Side-chain swaps in a minibinder against 50S ribosomal protein L22

Target, 50S ribosomal protein L22: MPILSRKAPKGMSKEERRTFIIEGLIDIGPKKARALIEKYSTPHLVFKAIKHTEIIFTKTGNPKGIKGPLEDLSGFGWKFVEKNQKILFGKKKKSPQKRINGKF

Starting binder, 84 residues: YILFIIYYKEIKNGGNRSDIIFLIIAAFDALDDDDDENLKDLAENVKLFADFFKRTDDDDDDDARERAKFAFEELLETIEEKLK

Computed backbone of the complex, before any changes:
Amino acid sequence: MPILSRKAPKGMSKEERRTFIIEGLIDIGPKKARALIEKYSTPHLVFKAIKHTEIIFTKTGNPKGIKGPLEDLSGFGWKFVEKNQKILFGKKKKSPQKRINGKF
Amino acid sequence: YILFIIYYKEIKNGGNRSDIIFLIIAAFDALDDDDDENLKDLAENVKLFADFFKRTDDDDDDDARERAKFAFEELLETIEEKLK
């Protein structure tokens, strides 16, 4: 019974369908999802951009910002990157402070 | 490969529809390491899973179902491009 068709949006362009996929990420709405697709073209590339964006930490170990593919996009902060990387890739270990600043 | 088995079990058991999109995304991540024969097998099985998913009659979350359906299609297209 496809009269309403609201769950199967007909007439969506490929870009719109890709944006709809990205809207399923954490803390993202239609505008941010569209921005990601506009820059990266495909969901595969969007997911790789999220995967490869790094969270930058202060000297005390607190999150400060991001560096990488998403750093130039407005509205995407370290919290977005952290939440989505955790869910999508299981990445939680970011402890660059563990670098050995040994006394030697 | 292991992600493929996870897909199969989730679809067959009527698993959480909202979580299936994340499993599909994990399959995207695995594409970079697969050889051509594995990619071809994955594409055939993703097509079968997508057909099975479409035949599963449920309506818990129409957006999640449609999002997963589009994600399956995108995954297949990505695999085909890599096989070129």

The site is mostly helical. One side of it includes target K14, R17, R18, F20, I21 and G24, and the other includes target H44, F47, K48, K51, I87, L88 and F89, so both mix hydrophobic surface with basic side chains. The binder's fourth helix faces the first group and its second helix faces the other. All structures and effects on binding here are computed, and none has been tested by experiment. Swaps are always in the binder, and each design is compared with the incumbent, the best so far.

The first design, D32→W/D63→L/A71→I, is strongly disfavored by the calculation. In the starting binder, D32 forms a salt bridge with target K48, while D63 and A71 lie against target F20 and I21. The variant has no reliable placement. Lost charge pairing or crowding by the larger side chains could be responsible.

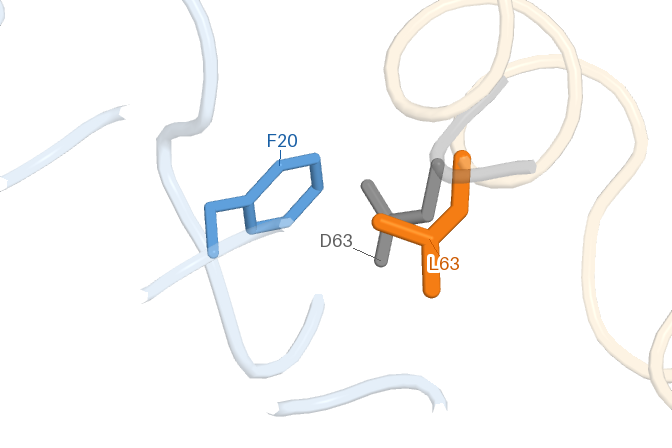
D63→L near target F20, with the old side chain gray, the new one orange and target residues blue. Throughout, dashed lines are the polar contacts of just the one model drawn; only those that persist from model to model count as bonds in the text.

F28→Y/D29→L/E74→P is also heavily disfavored. Binder F28 had packed against target H44 and F47, and D29 and E74 had paired with target K51 and R18. Neither leucine nor proline can form a salt bridge, and proline tends to break a helix, which may be why no dependable complex emerges.

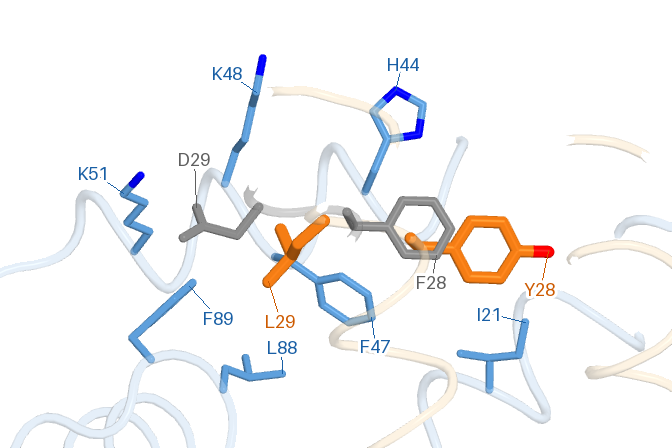
D29→L and F28→Y near target H44, F47, K51 and F89.

With F28→Y/D63→E/F70→L, the calculation again strongly prefers the incumbent. Binder F70 had spread across target P9, M12, R17, F20 and I21, and leucine offers less surface than that ring. The new contacts are unresolved, though, and the added hydroxyl at 28 or the longer acid at 63 may contribute.

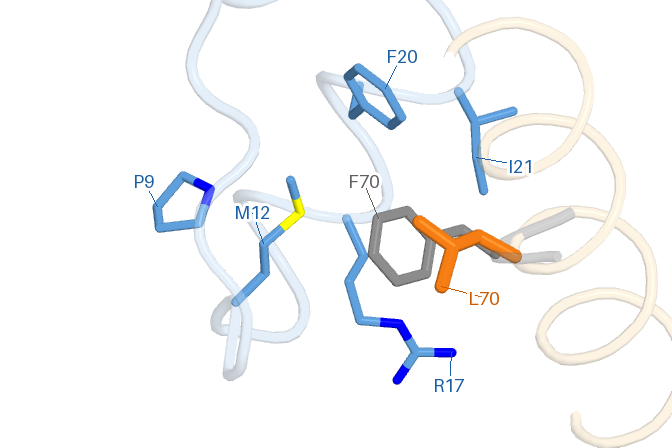
F70→L near target P9, M12, R17, F20 and I21.

D62→V/R67→F/F70→Y/E73→N is disfavored by a wide margin, with an uncertain pose. Binder D62 and E73 had little or no contact, but R67 hydrogen-bonded to the backbone of target F20 and packed along F20, I21 and G24. A phenylalanine side chain cannot donate that bond, and tyrosine at 70 brings a polar group to a largely nonpolar patch.

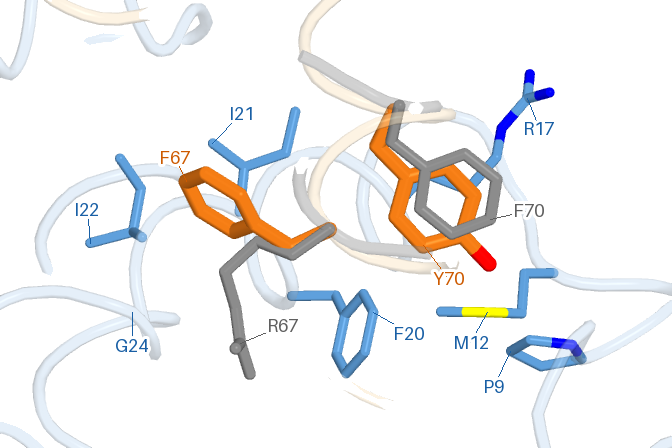
F70→Y and R67→F, overlaid on the earlier pose, near target M12, R17, F20, I21 and G24.

The calculation strongly disfavors F28→A/D29→Y/E77→K and finds no convincing pose. The swaps remove the ring that met target H44 and F47 and the acids that paired with target K51 and K14. Lysine at 77 could also be repelled by target K14.

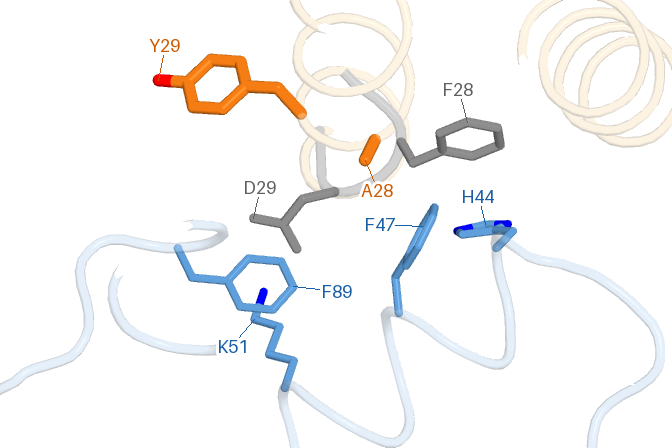
D29→Y and F28→A, overlaid on the earlier pose, near target H44, F47, K51 and F89.

E10→K/R17→K/E66→K is favored by the calculation and becomes the incumbent. Binder positions 10 and 17 make no lasting contact before or after, and K66 rests on target F20 as the glutamate did. The pose shifts, bringing binder I24, I25 and F28 onto target L25. Binder F22 leaves target L88, D29 stops packing on target K51 but keeps that salt bridge, and D32 trades its salt bridge with target K48 for one with K51. The extra hydrophobic packing may help, but no single swap can be credited.

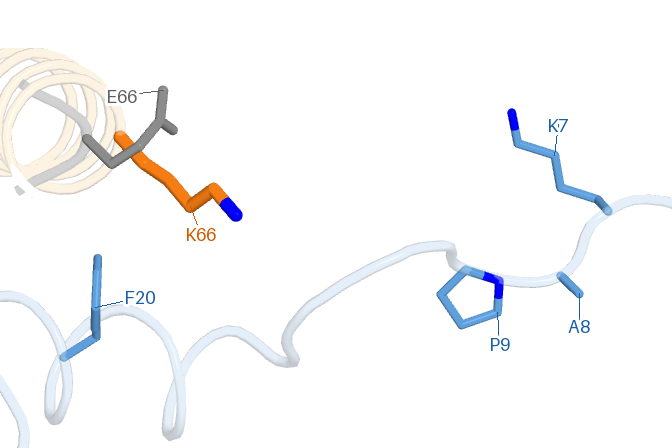
E66→K near target K7, A8, P9 and F20.

Against this new incumbent, L3→F/F22→Y/R67→Y is sharply disfavored, and the model cannot place it with confidence. Binder L3 had no steady contact, F22 lay on target I87, and R67 held the backbone of target F20. A hydroxyl may suit the isoleucine surface poorly, and a rigid ring is unlikely to reproduce arginine's reach.

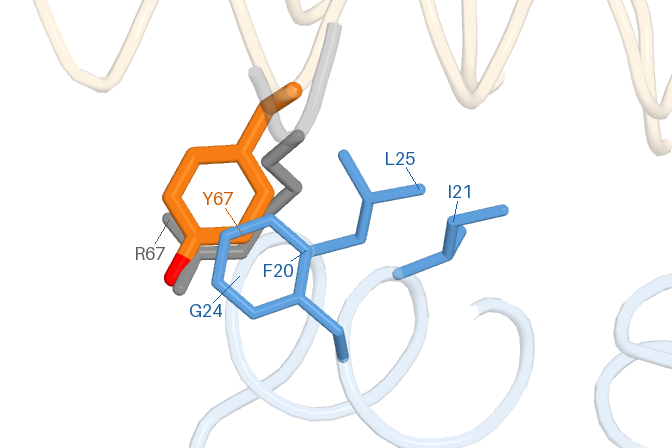
R67→Y near target F20, I21, G24 and L25.

F28→R/D32→N/K66→Y falls far behind in the calculation and has no settled pose. Binder F28 had covered target L25, P43, H44 and F47, an unpromising setting for a charged arginine. Asparagine at 32 gives up the charge that paired with target K51, and tyrosine changes the contact with target F20.

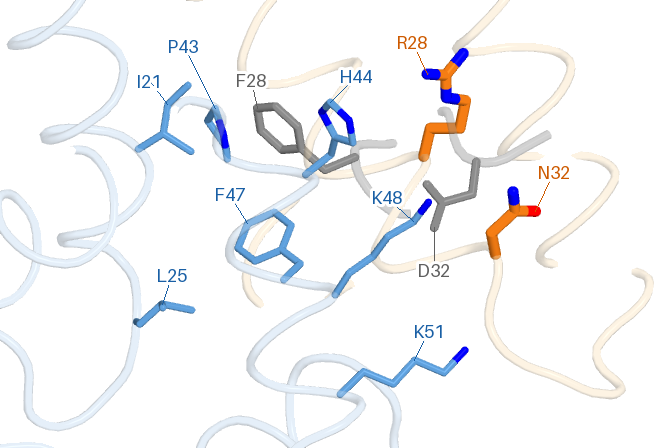
F28→R and D32→N near target L25, H44, F47, K48 and K51.

D29→Y/F70→Q/E74→D is strongly disfavored too. The acid paired with target K51 is gone, a polar amide replaces the ring on target M12, R17, F20 and I21, and the shorter acid at 74 may struggle to reach target R18. Without a trustworthy pose, these remain possibilities.

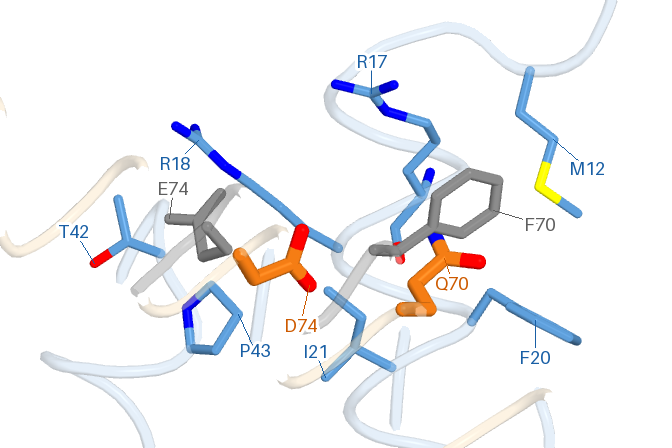
F70→Q and E74→D, overlaid on the earlier pose, near target R17, R18, F20, I21 and P43.

For F22→A/D32→E/E73→L/E77→Q, the result is strongly unfavorable and the binding mode unresolved. Alanine removes most of the side chain that met target I87, and neutral residues replace E73 and E77, which in this incumbent pair with target R17 and K14. Those losses seem likelier causes than lengthening the acid at 32.

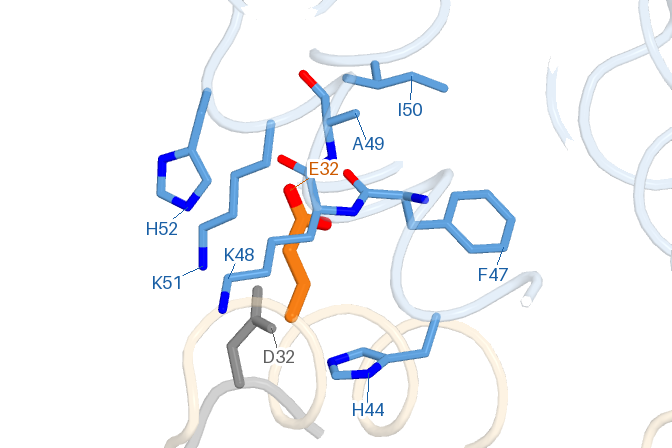
D32→E, overlaid on the earlier pose, near target H44, K48 and K51.

The calculation disfavors L3→F/D32→L/K66→E by a large margin, again without a reliable complex. Binder D32 had hydrogen-bonded to target H44 and paired with target K51, and leucine can do neither. Glutamate at 66 was compatible with the starting pose, so suspicion falls more on position 32, or on L3→F acting through the binder's fold.

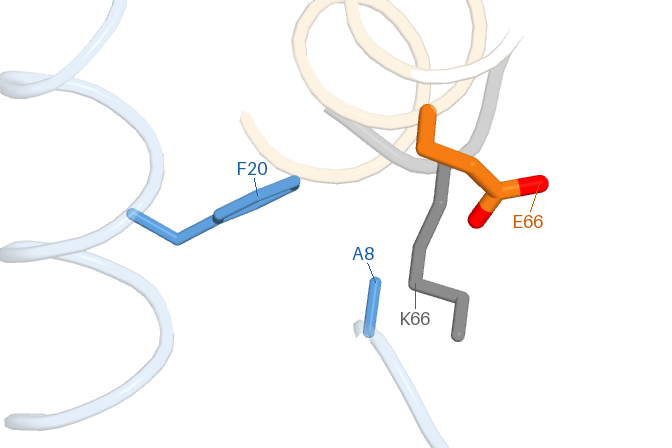
K66→E near target A8 and F20.

Y1→S/K54→E is favored and takes over as incumbent, with the earlier swaps retained. Neither the binder's first residue nor position 54, in its third helix, touches the target steadily before or after. Binder A71 regains contact with target I21, and binder I25 loses target L25. The contacts do not explain the gain.

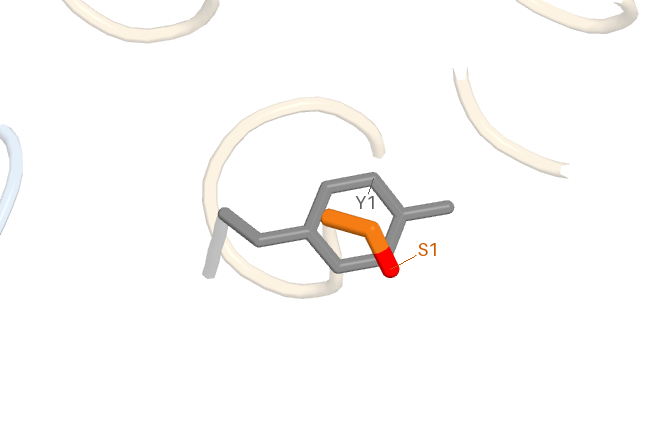
Y1→S, with the old binder overlaid on the new pose and no target residue close enough to draw.

I6→E/R67→S/F70→L is disfavored by the calculation. Binder position 6 stays out of contact. S67 keeps the hydrogen bond to the backbone of target F20 and still touches G24, but loses arginine's packing on target F20 and I21, while L70 no longer reaches target M12. As the pose shifts, binder I21 meets target L25 and binder A71 leaves target I21. The hydrogen bond alone appears insufficient to offset thinner packing, though an acid at 6 could also disturb the fold.

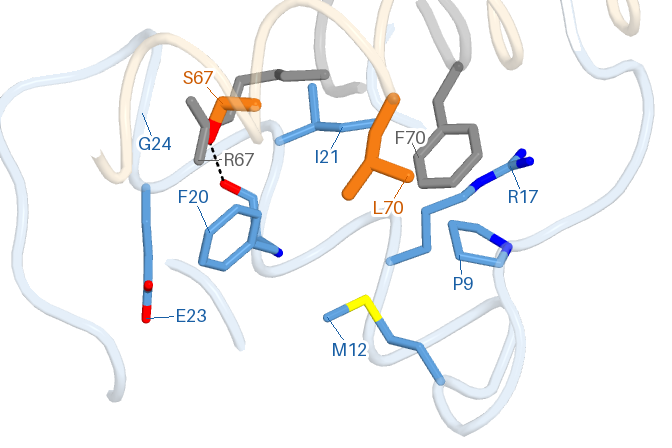
F70→L and R67→S near target M12, R17, F20, I21 and G24.

I21→L/D32→E is neither favored nor disfavored, and the incumbent stays. Binder L21 settles on target G24, which the isoleucine only grazed. E32 still lies along target K48 but lacks the aspartate's salt bridge to it and its hydrogen bond to target H44. The pose moves, and binder L31 loses target H44. Gains and losses may cancel.

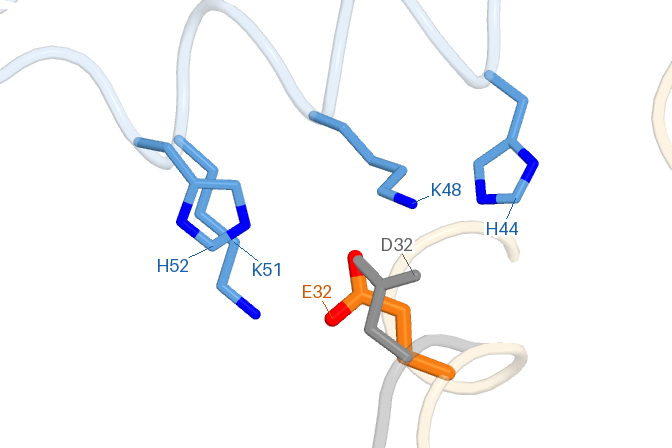
D32→E near target H44, K48, K51 and H52.

The calculation weighs heavily against I25→A/R67→Y, for which it finds no credible pose. Binder I25 had packed against target F47 and L88, and alanine probably leaves a gap there. Tyrosine at 67 simultaneously replaces the contacts around target F20, so both binding helices may lose support.

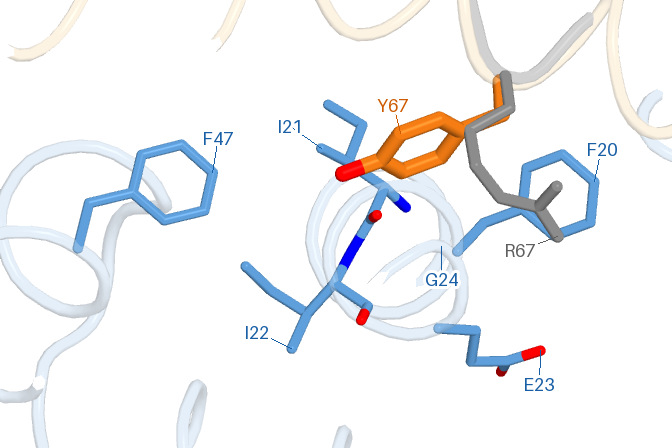
R67→Y, overlaid on the earlier pose, near target F20, I21 and G24.

I21→L/D34→F/D63→A/A68→K is favored, and all four swaps are carried forward. Binder L21 again packs on target G24, where the absence of a side chain leaves room for a close approach. A63 keeps the contact with target F20 without putting a charge beside the ring, and it suits a helix better than aspartate. Positions 34 and 68 make no steady contact, while binder L31 and A71 lose target H44 and I21 respectively. Which swap supplies the benefit is unresolved.

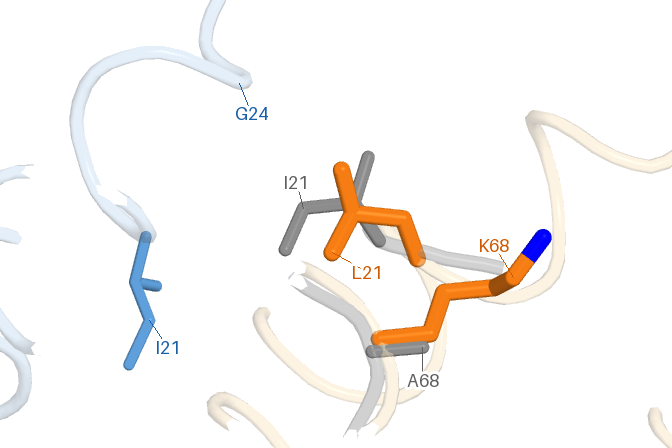
I21→L and A68→K near target I21 and G24.

I25→V/D29→N/E74→I is strongly disfavored and has no dependable pose. Valine trims the side chain on target F47 and L88, and the other swaps remove the charges paired with target K51 and R18. Asparagine is close to aspartate in shape and isoleucine could in principle pack on target I21 and P43, so lost charge is a plausible cause.

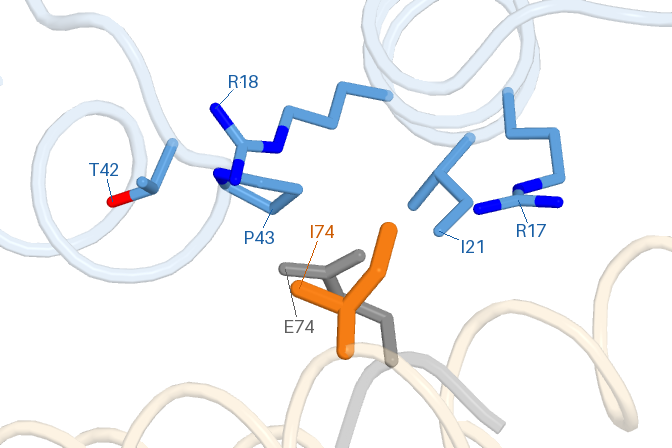
E74→I near target R17, R18, I21 and P43.

D29→K/E73→K likewise leaves the calculation far in favor of the incumbent. Binder D29 had paired with target K51, whereas E73 only brushed target R17. Both lysines would face like charges, and repulsion could explain why the binder cannot be reliably placed, with position 29 having more to lose.

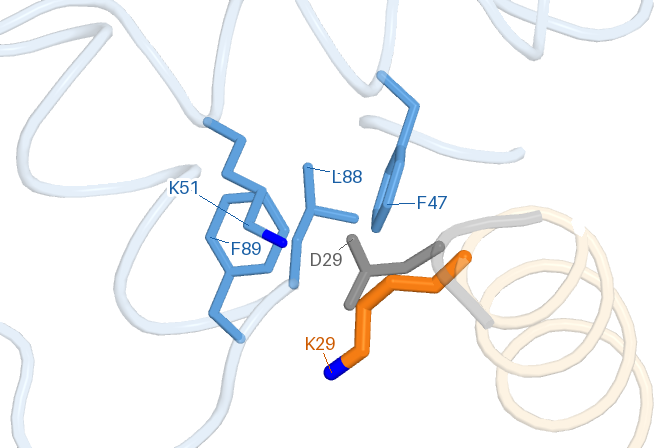
D29→K near target F47, K51, L88 and F89.

I25→V/D32→E is disfavored, though a pose survives. V25 keeps target F47 and L88 and adds F89. E32 packs on target H44 and K48 and hydrogen-bonds to H44, but loses the salt bridge with K48. Binder A71 returns to target I21. These added contacts bring no predicted advantage, perhaps because valine fills the space less well or because the lost ion pair matters more.

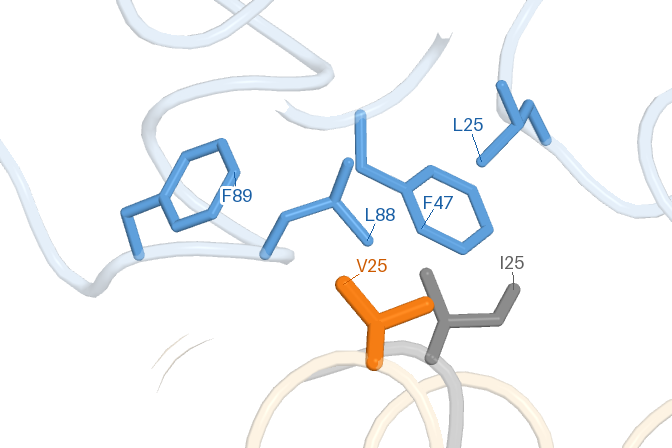
I25→V near target L25, F47, L88 and F89.

The best design overall carries Y1→S/E10→K/R17→K/I21→L/D34→F/K54→E/D63→A/E66→K/A68→K. The calculation favors it strongly over the start and predicts its interface with confidence.

Final binder: SILFIIYYKKIKNGGNKSDILFLIIAAFDALDDFDDENLKDLAENVKLFADFFERTDDDDDDAARKRKKFAFEELLETIEEKLK

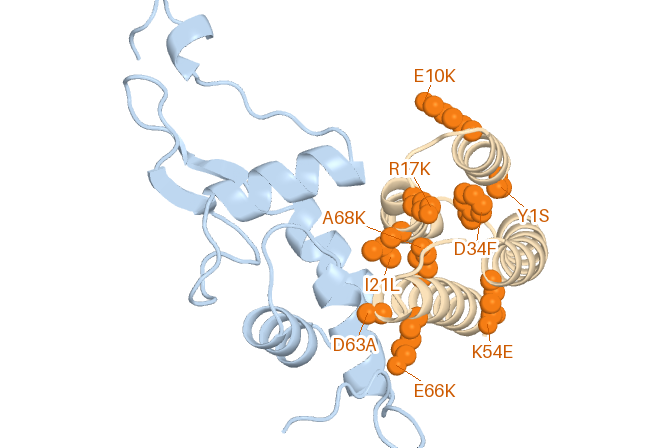
The whole final complex, with the target pale blue, the binder pale orange and side chains that differ from the start as orange spheres.

For this target, the predictions favor two helices that combine full-sized hydrophobic side chains with well-placed acids. On the binder's second helix, that means F22 against target I26, I87 and L88, I25 against target F47 and L88, and F28 against target H44 and F47, with L21 fitting over target G24. On the fourth, it means F70 across target M12, R17, F20 and I21, and R67 supplying both packing and a hydrogen bond to the backbone of target F20. Binder T78 rests on target H44, and A63 and K66 are accommodated beside target F20.

The favored acids are binder D29 opposite target K51, D32 opposite target K48, E74 opposite target R18, and E77 opposite target K14 and R18. The predictions argue against neutralizing or reversing these charges, shrinking the hydrophobic anchors or making them polar, and putting a ring at 67. Glutamate at 32 shows no advantage over aspartate. Because every design changes several residues, these preferences are inferences from combinations. The favored designs all leave the main anchors and salt-bridging acids in place and vary positions at the edge of the interface or away from it.